Student: A phenylalanine sits in a loop of this site, beside a proline and close to two histidines. It belongs to the target, enzyme EIIA of a trehalose and glucose-specific phosphotransferase system from Lactobacillaceae.

The target sequence is: MKKAPAGQLTAPVTGHYLPIEQVTDEVFASKAVGDGFAIVPDEMTNTINAPVDGVVSSIFPTKHAILIKTKQGVEVLIHMGIDTVELQGAPFEMQVEADFKVKAGEPLVTIDWAQLKAADKANTIMVVSSNATFTPAEPLPAAVTTDSVIGQFDLSAE

The starting design, a 63-residue minibinder, is: MKKKKSKEEKEKLEEYYEEFEEFAEEMEERAKKASGPKTRRPYRAYLRFLRREFRRLRRLLKQ

This is the structural model for those sequences.
């Protein structure tokens, strides 16, 4: 088993890479919530995996978002869908609890895609950090799998 | 046609309010610990985002 470089990010779900600036929620697209990336899932699978090694530091009450803190202190938010707080957790089935240690590629949550569609919610998965800078991998294909390296987070300078 | 929220639904709403406030307080504490404006700005924007989500949930649950 090979050790991943510090701050390395893998795709949380199979689908298509989307620069964070192209997400349809202005707060994410402006990087006001942090630097990072998104994936538009192909919905062939329903599991969202940890994009990075760390500890689950929080799960939002409505289960649509999860915080992971890395060993280096990077704060990572994984946000499932857009405006999905309104679904009050219904589509989301947690596979982890707060304080769980996770490795990249391990399951975090399953999503019922049909409930998102029924509620007209975009399925975009955002991975952002409030205290790190995102550097995309080169090369970075548009189509990605959960084995794909997307890039890395490095703690922000002052 | 809309039904008033049951006692159980109101209790769940109150629990959500408390948990979202705890998240907001945690983000505020992280903003205080940030060593400069560049690292503090995302936490402040994230606080606004969390409060927006909280207001959306409250609106839906109030009927």
């Amino acid at each position: 088993m090979k050790k991943a470089p510090a701050g390395q990010l893998t795709a949380p779900v199979t689908g298509h890479y989307l620069p964070i600036e192209q997400v349809t929620d202005e707060v994410f697209a402006s990087k006001a919530v942090g630097d990072g990336f998104a994936i538009v899932p192909d919905e062939m699978t329903n599991t969202i995996n940890a994009p990075v090694d760390g500890v689950v530091s929080s799960i939002f009450p409505t289960k649509h978002a999860i915080l992971i803190k890395t060993k280096q202190g990077v704060e990572v938010l994984i946000h499932m869908g857009i405006d999905t707080v309104e679904l009050q957790g219904a589509p989301f089935e947690m596979q982890v609890e707060a304080d769980f240690k996770v490795k990249a590629g391990e399951p975090l949550v399953t999503i019922d895609w049909a409930q998102l569609k029924a509620a007209d919610k975009a399925n975009t998965i955002m991975v952002v950090s409030s205290n790190a800078t995102f550097t995309p991998a080169e090369p970075l294909p548009a189509a990605v799998t959960t084995d794909s390296v997307i890039g890395q987070f490095d703690l922000s300078a002052e | 046609m809309k039904k008033k929220k049951s006692k159980e639904e109101k209790e769940k709403l109150e629990e959500y309010y408390e948990e979202f406030e705890e998240f907001a307080e945690e983000m505020e504490e992280r903003a205080k610990k940030a060593s400069g404006p560049k690292t503090r700005r995302p936490y402040r924007a994230y606080l606004r985002f969390l409060r927006r989500e909280f207001r959306r949930l409250r609106r839906l649950l109030k009927q």

How do they meet?

Tutor: Every structure and binding outcome here is computed, not measured. The binder lays two helices around that phenylalanine, the target's Phe60. The first covers the target's Pro61 and Thr62, while the second runs from its Glu158, past His64 and His79, to Glu86.

Student: Do the binder substitutions R30E and T39S together weaken or strengthen the association?

Tutor: They are predicted to weaken it. The binder's Arg30 starts in a salt bridge with the target's Glu75, while its Thr39 only grazes the surface. The candidate has no reliable pose to inspect. Placing one acid near another could be the trouble, though the substitutions are not separated. The start remains the working design.

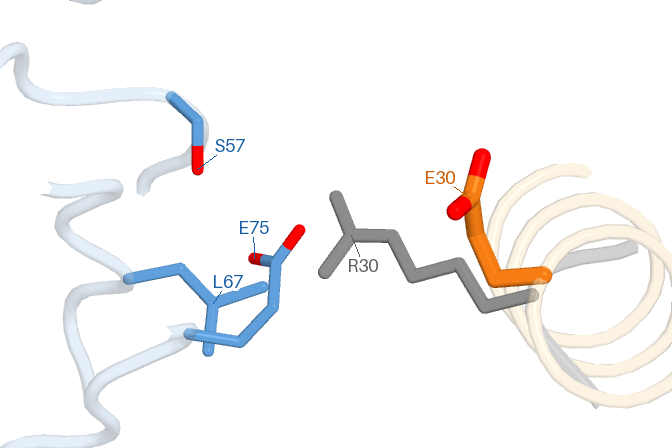
R30E, overlaid on the earlier pose near the target's Ser57, Leu67 and Glu75, with the old side chain gray, the new one orange and target residues blue. Throughout, dashed lines are the polar contacts of just the one model drawn; the text counts only contacts that most of the models share.

Student: Estimate whether E19Q with F49L improves, impairs or maintains binding.

Tutor: It likely improves it greatly, and this candidate becomes the working design. The binder's Gln19 rests on the target's Pro61, as the glutamate did. Its Leu49 keeps the target's Phe28, gives up Val27, Val33 and His79, and reaches Phe60. The binder's Lys38 also gains a salt bridge to the target's Glu158, and its Arg48 a hydrogen bond to the backbone of Ala32. A smaller side chain may let the helix settle better, but losing the charge could matter too.

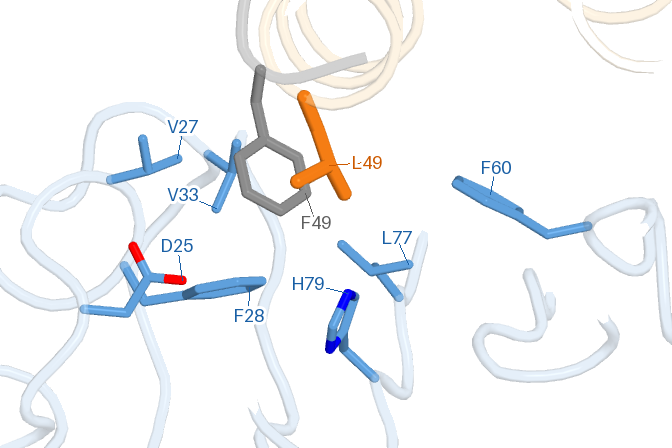
F49L among target residues including Val27, Phe28, Val33, Phe60 and His79.

Student: Would L13T with F23E be a gain or a loss?

Tutor: A predicted loss. In the first helix, Thr13 loses the leucine's contact with the target's Gln88. The binder's Phe23 lay across the target's Ser58, Ile59, Phe60 and Pro61, whereas glutamate only hydrogen-bonds to Ser58. That bond probably makes a poor exchange for covering a largely nonpolar patch.

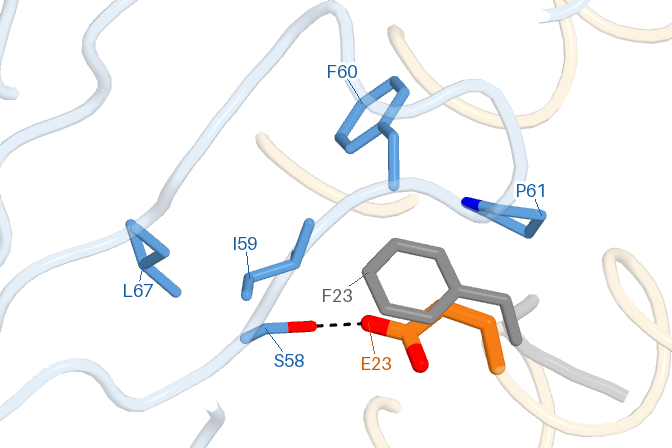
F23E beside the target's Ser58, Ile59, Phe60 and Pro61.

Student: If the working design acquires R41K and Y46W, which way does binding move?

Tutor: Sharply downward, most likely. In the second helix, Lys41 hardly reaches the target's Ser130, where the arginine rested. Trp46 keeps the tyrosine's contact with the target's Leu67 and adds Glu75, but the binder's Tyr43 loses its hydrogen bond to that glutamate. The larger ring may disturb its neighbours, so an added contact need not help.

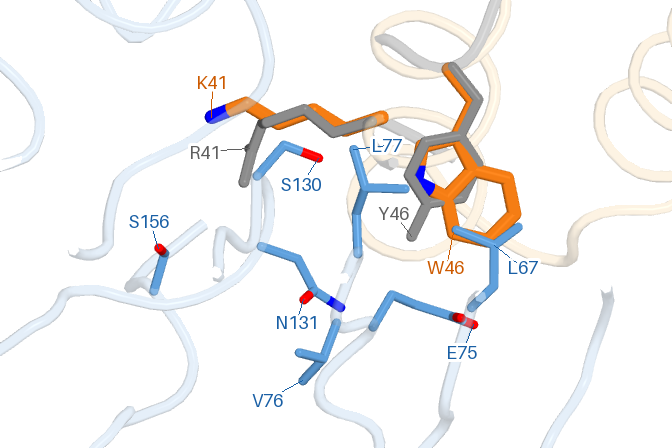
Y46W and R41K near the target's Leu67, Glu75 and Ser130.

Student: Describe how a candidate with R30L and R48Y binds compared with the working design.

Tutor: More weakly, in the prediction. The binder's Arg30 now hydrogen-bonds to the target's Ser58 and the backbone of Ser57, and leucine finds no lasting contact there. Its Tyr48 leans on the target's Val27 and Ala32, without the arginine's bond to the Ala32 backbone. Both changes remove hydrogen bonds, which plausibly explains the decline.

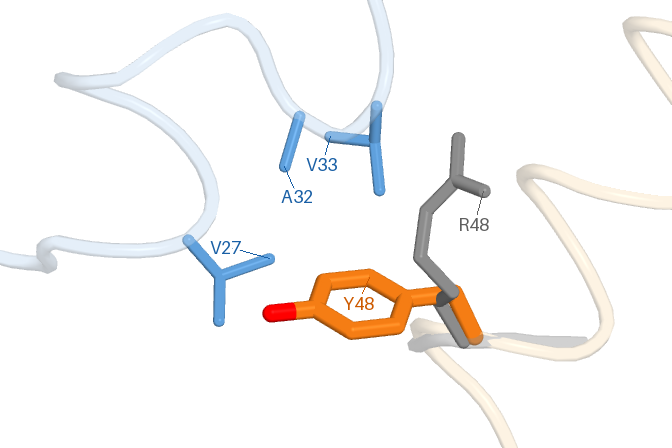
R48Y beside the target's Val27, Ala32 and Val33.

Student: Do F20H and F23M weaken or strengthen the association?

Tutor: They are expected to weaken it. The binder's Phe20 spans the target's Phe60, Pro61, Thr62, His64 and Val85, while histidine keeps only Pro61 and Thr62. Its Met23 touches just the target's Phe60. Shrinking both neighbouring side chains may leave this loop too thinly covered.

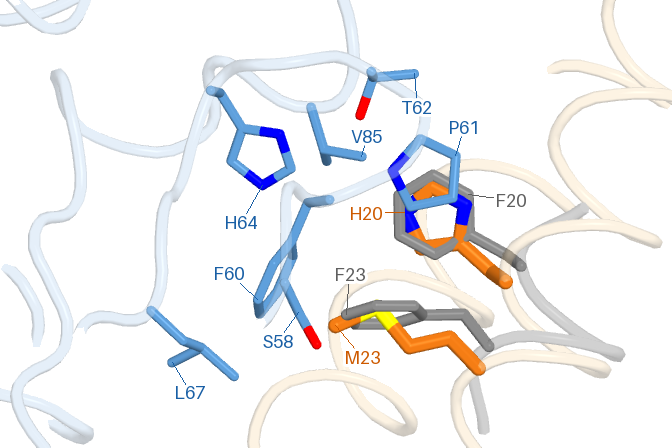
F20H and F23M around the target's Phe60, Pro61, Thr62, His64 and Val85.

Student: What is your estimate for Y16F with K38R?

Tutor: They likely improve binding, and both are carried forward. The binder's Phe16 stays against the target's Thr62 and Gln88, although it loses Pro61 and the tyrosine's hydrogen bond to the Gln88 backbone. Its Arg38 retains the lysine's contacts, including the salt bridge to the target's Glu158, and adds a hydrogen bond from its own backbone to that residue. Arginine may fit this acidic end of the target better, but the credit belongs to the pair.

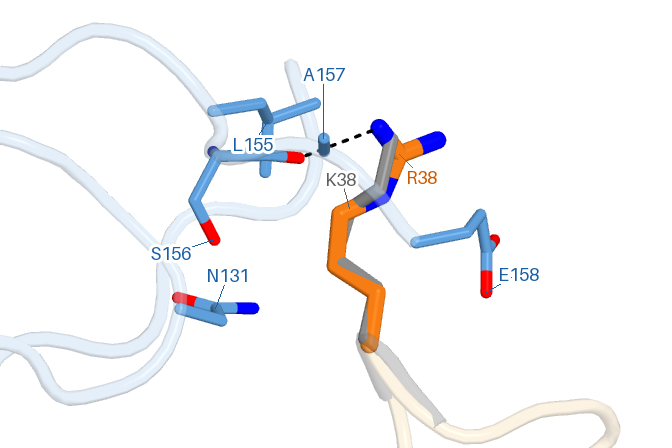
K38R beside the target's Asn131, Leu155, Ser156 and Glu158.

Student: Would F16D, F20H and E53D together be a gain or a loss?

Tutor: Neither, by prediction, so the working design stays. The binder's Asp16 adds a hydrogen bond to the target's Gln88, and its His20 covers less surface but bonds to Thr62. The shorter Asp53 keeps the glutamate's bond to the target's His64 and loses the one to His79. New polar contacts may offset what is given up.

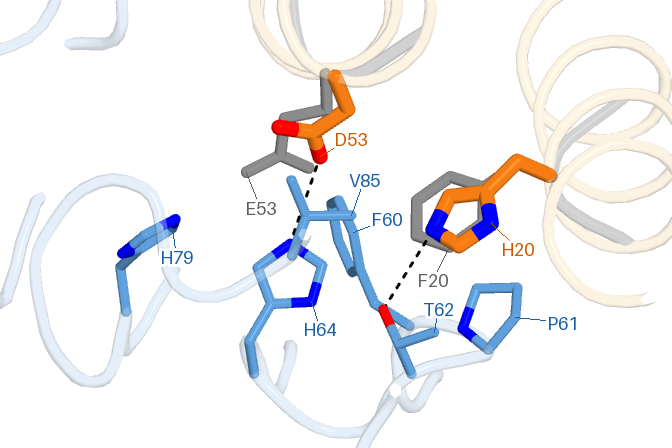
F20H and E53D near the target's Thr62, His64, His79 and Val85.

Student: Suppose it acquires F16D and F20H with R30K. Where does binding go?

Tutor: Probably nowhere, as the prediction stays flat. The binder's Asp16 and His20 again bond to the target's Gln88 and Thr62, and its Lys12 gains a bond to the Gln88 backbone. Its Lys30 only brushes the target's Ser58, dropping the arginine's hydrogen bonds. Those seem dispensable in this combination, perhaps because the new ones compensate. Nothing is kept.

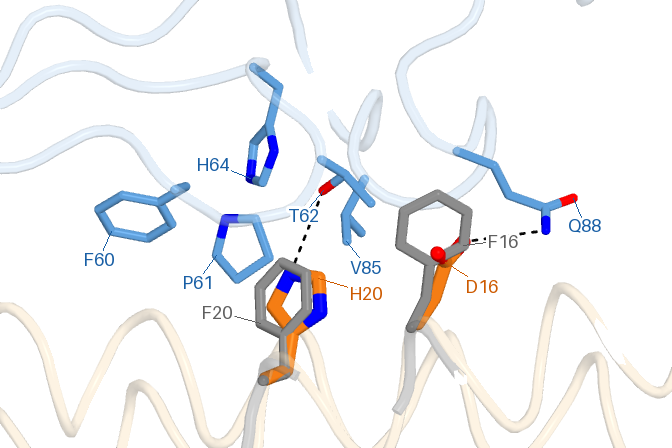
F20H and F16D near the target's Pro61, Thr62 and Gln88.

Student: How does a candidate with Q19I, R38A and L57Y compare with the working design?

Tutor: It is predicted to bind far more weakly. The binder's Ile19 still touches the target's Pro61, and its Tyr57 adds Gln88 to the leucine's contact with Val85. Its Ala38, however, loses the salt bridge to the target's Glu158, the bond to Ser156 and the contact with Leu155. That is the obvious suspect, though the bulky tyrosine might contribute, since the binder's nearby Arg56 and Leu60 also lose contacts.

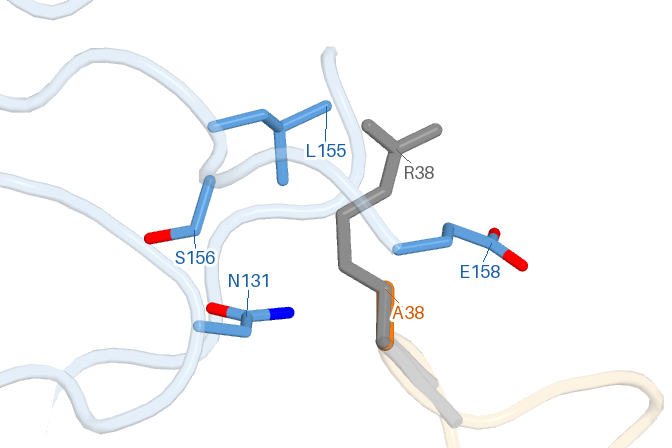
R38A near the target's Asn131, Leu155, Ser156 and Glu158.

Student: Do Y46N and L60G strengthen or weaken the association?

Tutor: They weaken it greatly in the prediction. The binder's Asn46 still touches the target's Leu67 but lacks the tyrosine's current hydrogen bond to Glu75. Its Gly60 loses the leucine's contact with the target's Glu86, and glycine also tends to loosen helices. Either change could be responsible.

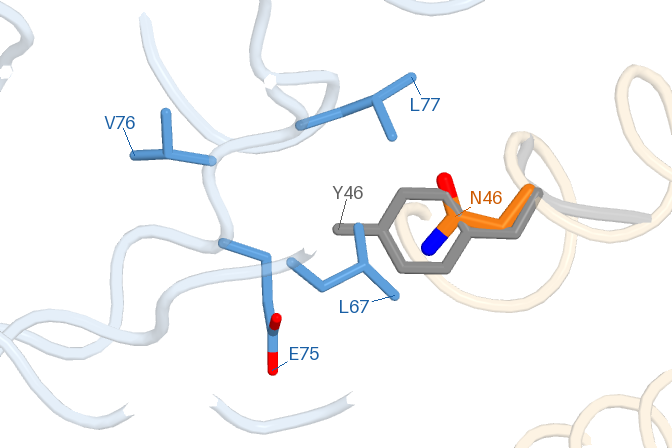
Y46N near the target's Leu67, Glu75 and Leu77.

Student: Estimate the effect of F16D and F20H combined with R41K.

Tutor: Binding is likely maintained, and the working design is unchanged. The binder's Asp16 and His20 make the same hydrogen bonds to the target's Gln88 and Thr62. Its Lys41 touches the target's Ser130 but loses the arginine's bond to Ser156. Because lysine is tolerated here, suspicion for the earlier sharp drop shifts toward Y46W, although the backgrounds differ.

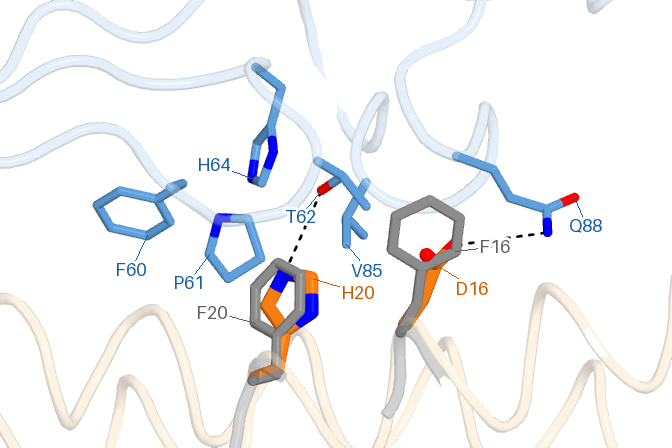
F20H and F16D beside the target's Pro61, Thr62, Val85 and Gln88.

Student: Would R38Y with L50K be a gain or a loss?

Tutor: A large predicted loss. The candidate has no trustworthy pose, so only the old contacts can guide us. Tyrosine cannot reproduce the salt bridge from the binder's Arg38 to the target's Glu158. Lysine brings a charge to where the binder's Leu50 lay against the target's Phe60, and burying an unpaired charge is usually costly.

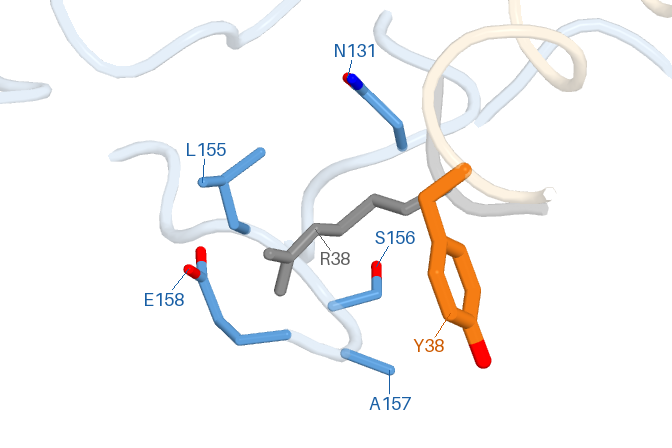
R38Y near the target's Asn131, Leu155, Ser156 and Glu158.

Student: If the working design takes on F23L and E53A, which way does binding move?

Tutor: Downward, most likely. The binder's Leu23 keeps the target's Phe60 but lets go of Ser58 and Pro61. Its Ala53 still touches the target's Val85 but cannot hydrogen-bond to His64 or His79. Aspartate kept the His64 bond in a candidate that held level, so losing both histidines may be the greater cost.

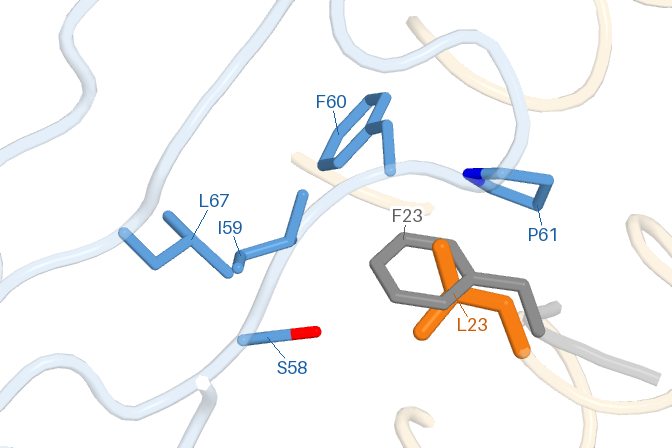
F23L beside the target's Ser58, Phe60 and Pro61.

Student: Describe how a candidate with F23L, R56M and L60M binds relative to the working design.

Tutor: More tightly, as predicted, and all three are carried forward. The binder's Leu23 again touches only the target's Phe60, while its Met27 gains Leu67. Its Met56 lies against the target's Asp83 and Val85, giving up the arginine's salt bridges to Asp83 and Glu86. Its Met60 touches the target's Glu86, as leucine did. The contacts don't readily explain the gain, though exposed salt bridges often contribute little. With leucine tolerated here, E53A looks the likelier cause of the previous loss.

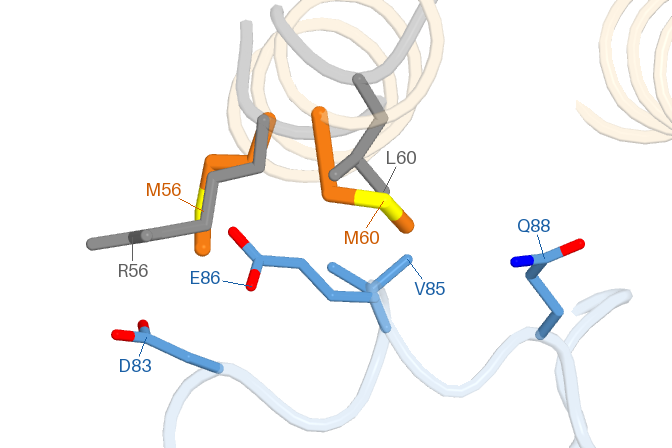
R56M and L60M near the target's Asp83, Val85 and Glu86.

Student: Do Q19E, R38L and R41K weaken or strengthen the association?

Tutor: They are predicted to weaken it. The binder's Glu19 stays on the target's Pro61, and its Lys41 touches Ser130 without the arginine's bond to that backbone. Its Leu38 remains near the target's Ser156 and Glu158 but forms neither the hydrogen bond nor the salt bridge. Every candidate that removes this positive charge fares worse, though always alongside other substitutions.

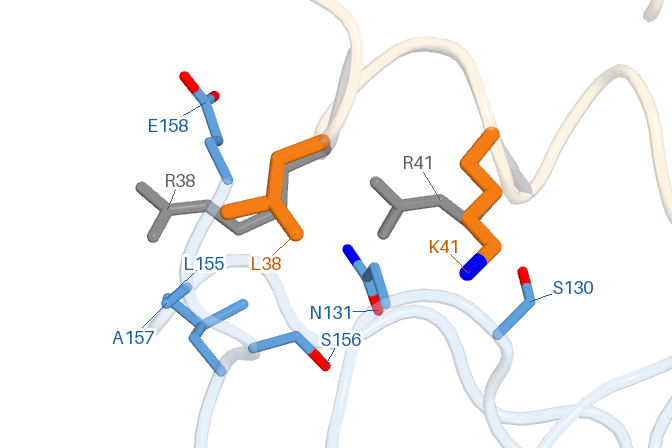
R38L and R41K near the target's Ser130, Asn131, Ser156 and Glu158.

Student: Which design is best overall?

Tutor: The one carrying Y16F, E19Q, F23L, K38R, F49L, R56M and L60M. It has a confidently modelled interface and is predicted to bind far better than the start.

Its sequence is: MKKKKSKEEKEKLEEFYEQFEELAEEMEERAKKASGPRTRRPYRAYLRLLRREFRMLRRMLKQ

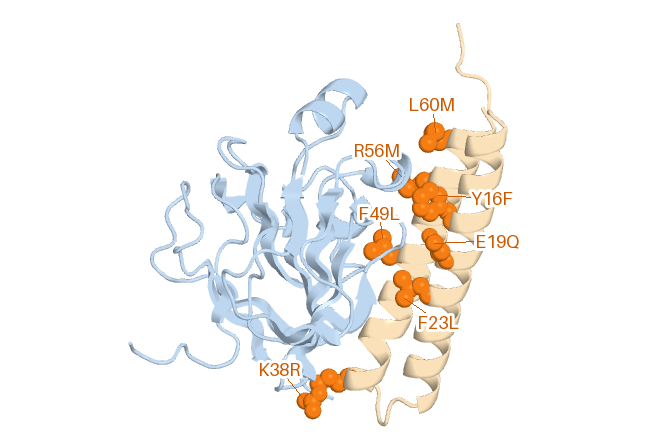
The final complex, with the target pale blue, the binder pale orange and side chains that differ from the start as orange spheres.

Student: So what does this target want from a binder?

Tutor: The predictions favor nonpolar cover for the target's Phe60, supplied by leucines at binder positions 23, 49 and 50, with Phe16 and Phe20 over the target's Pro61 and Thr62. Aspartate and histidine can jointly replace those phenylalanines, with no evident gain.

Around that core, they favor specific polar partners: the binder's Arg38 for the target's Ser156 and Glu158, its Tyr46 for Leu67 and Glu75, an acid at 53 for the histidines, and Arg30 for Ser57 and Ser58. Methionines at binder positions 56 and 60 suit the target's Asp83 to Glu86 stretch, where salt bridges appear optional.

They disfavor an uncharged residue at binder position 38, charges at 23 or 50, glutamate or leucine at 30, tryptophan or asparagine at 46, alanine at 53 and glycine at 60. Each of these lessons is inferred from substitutions made in combination.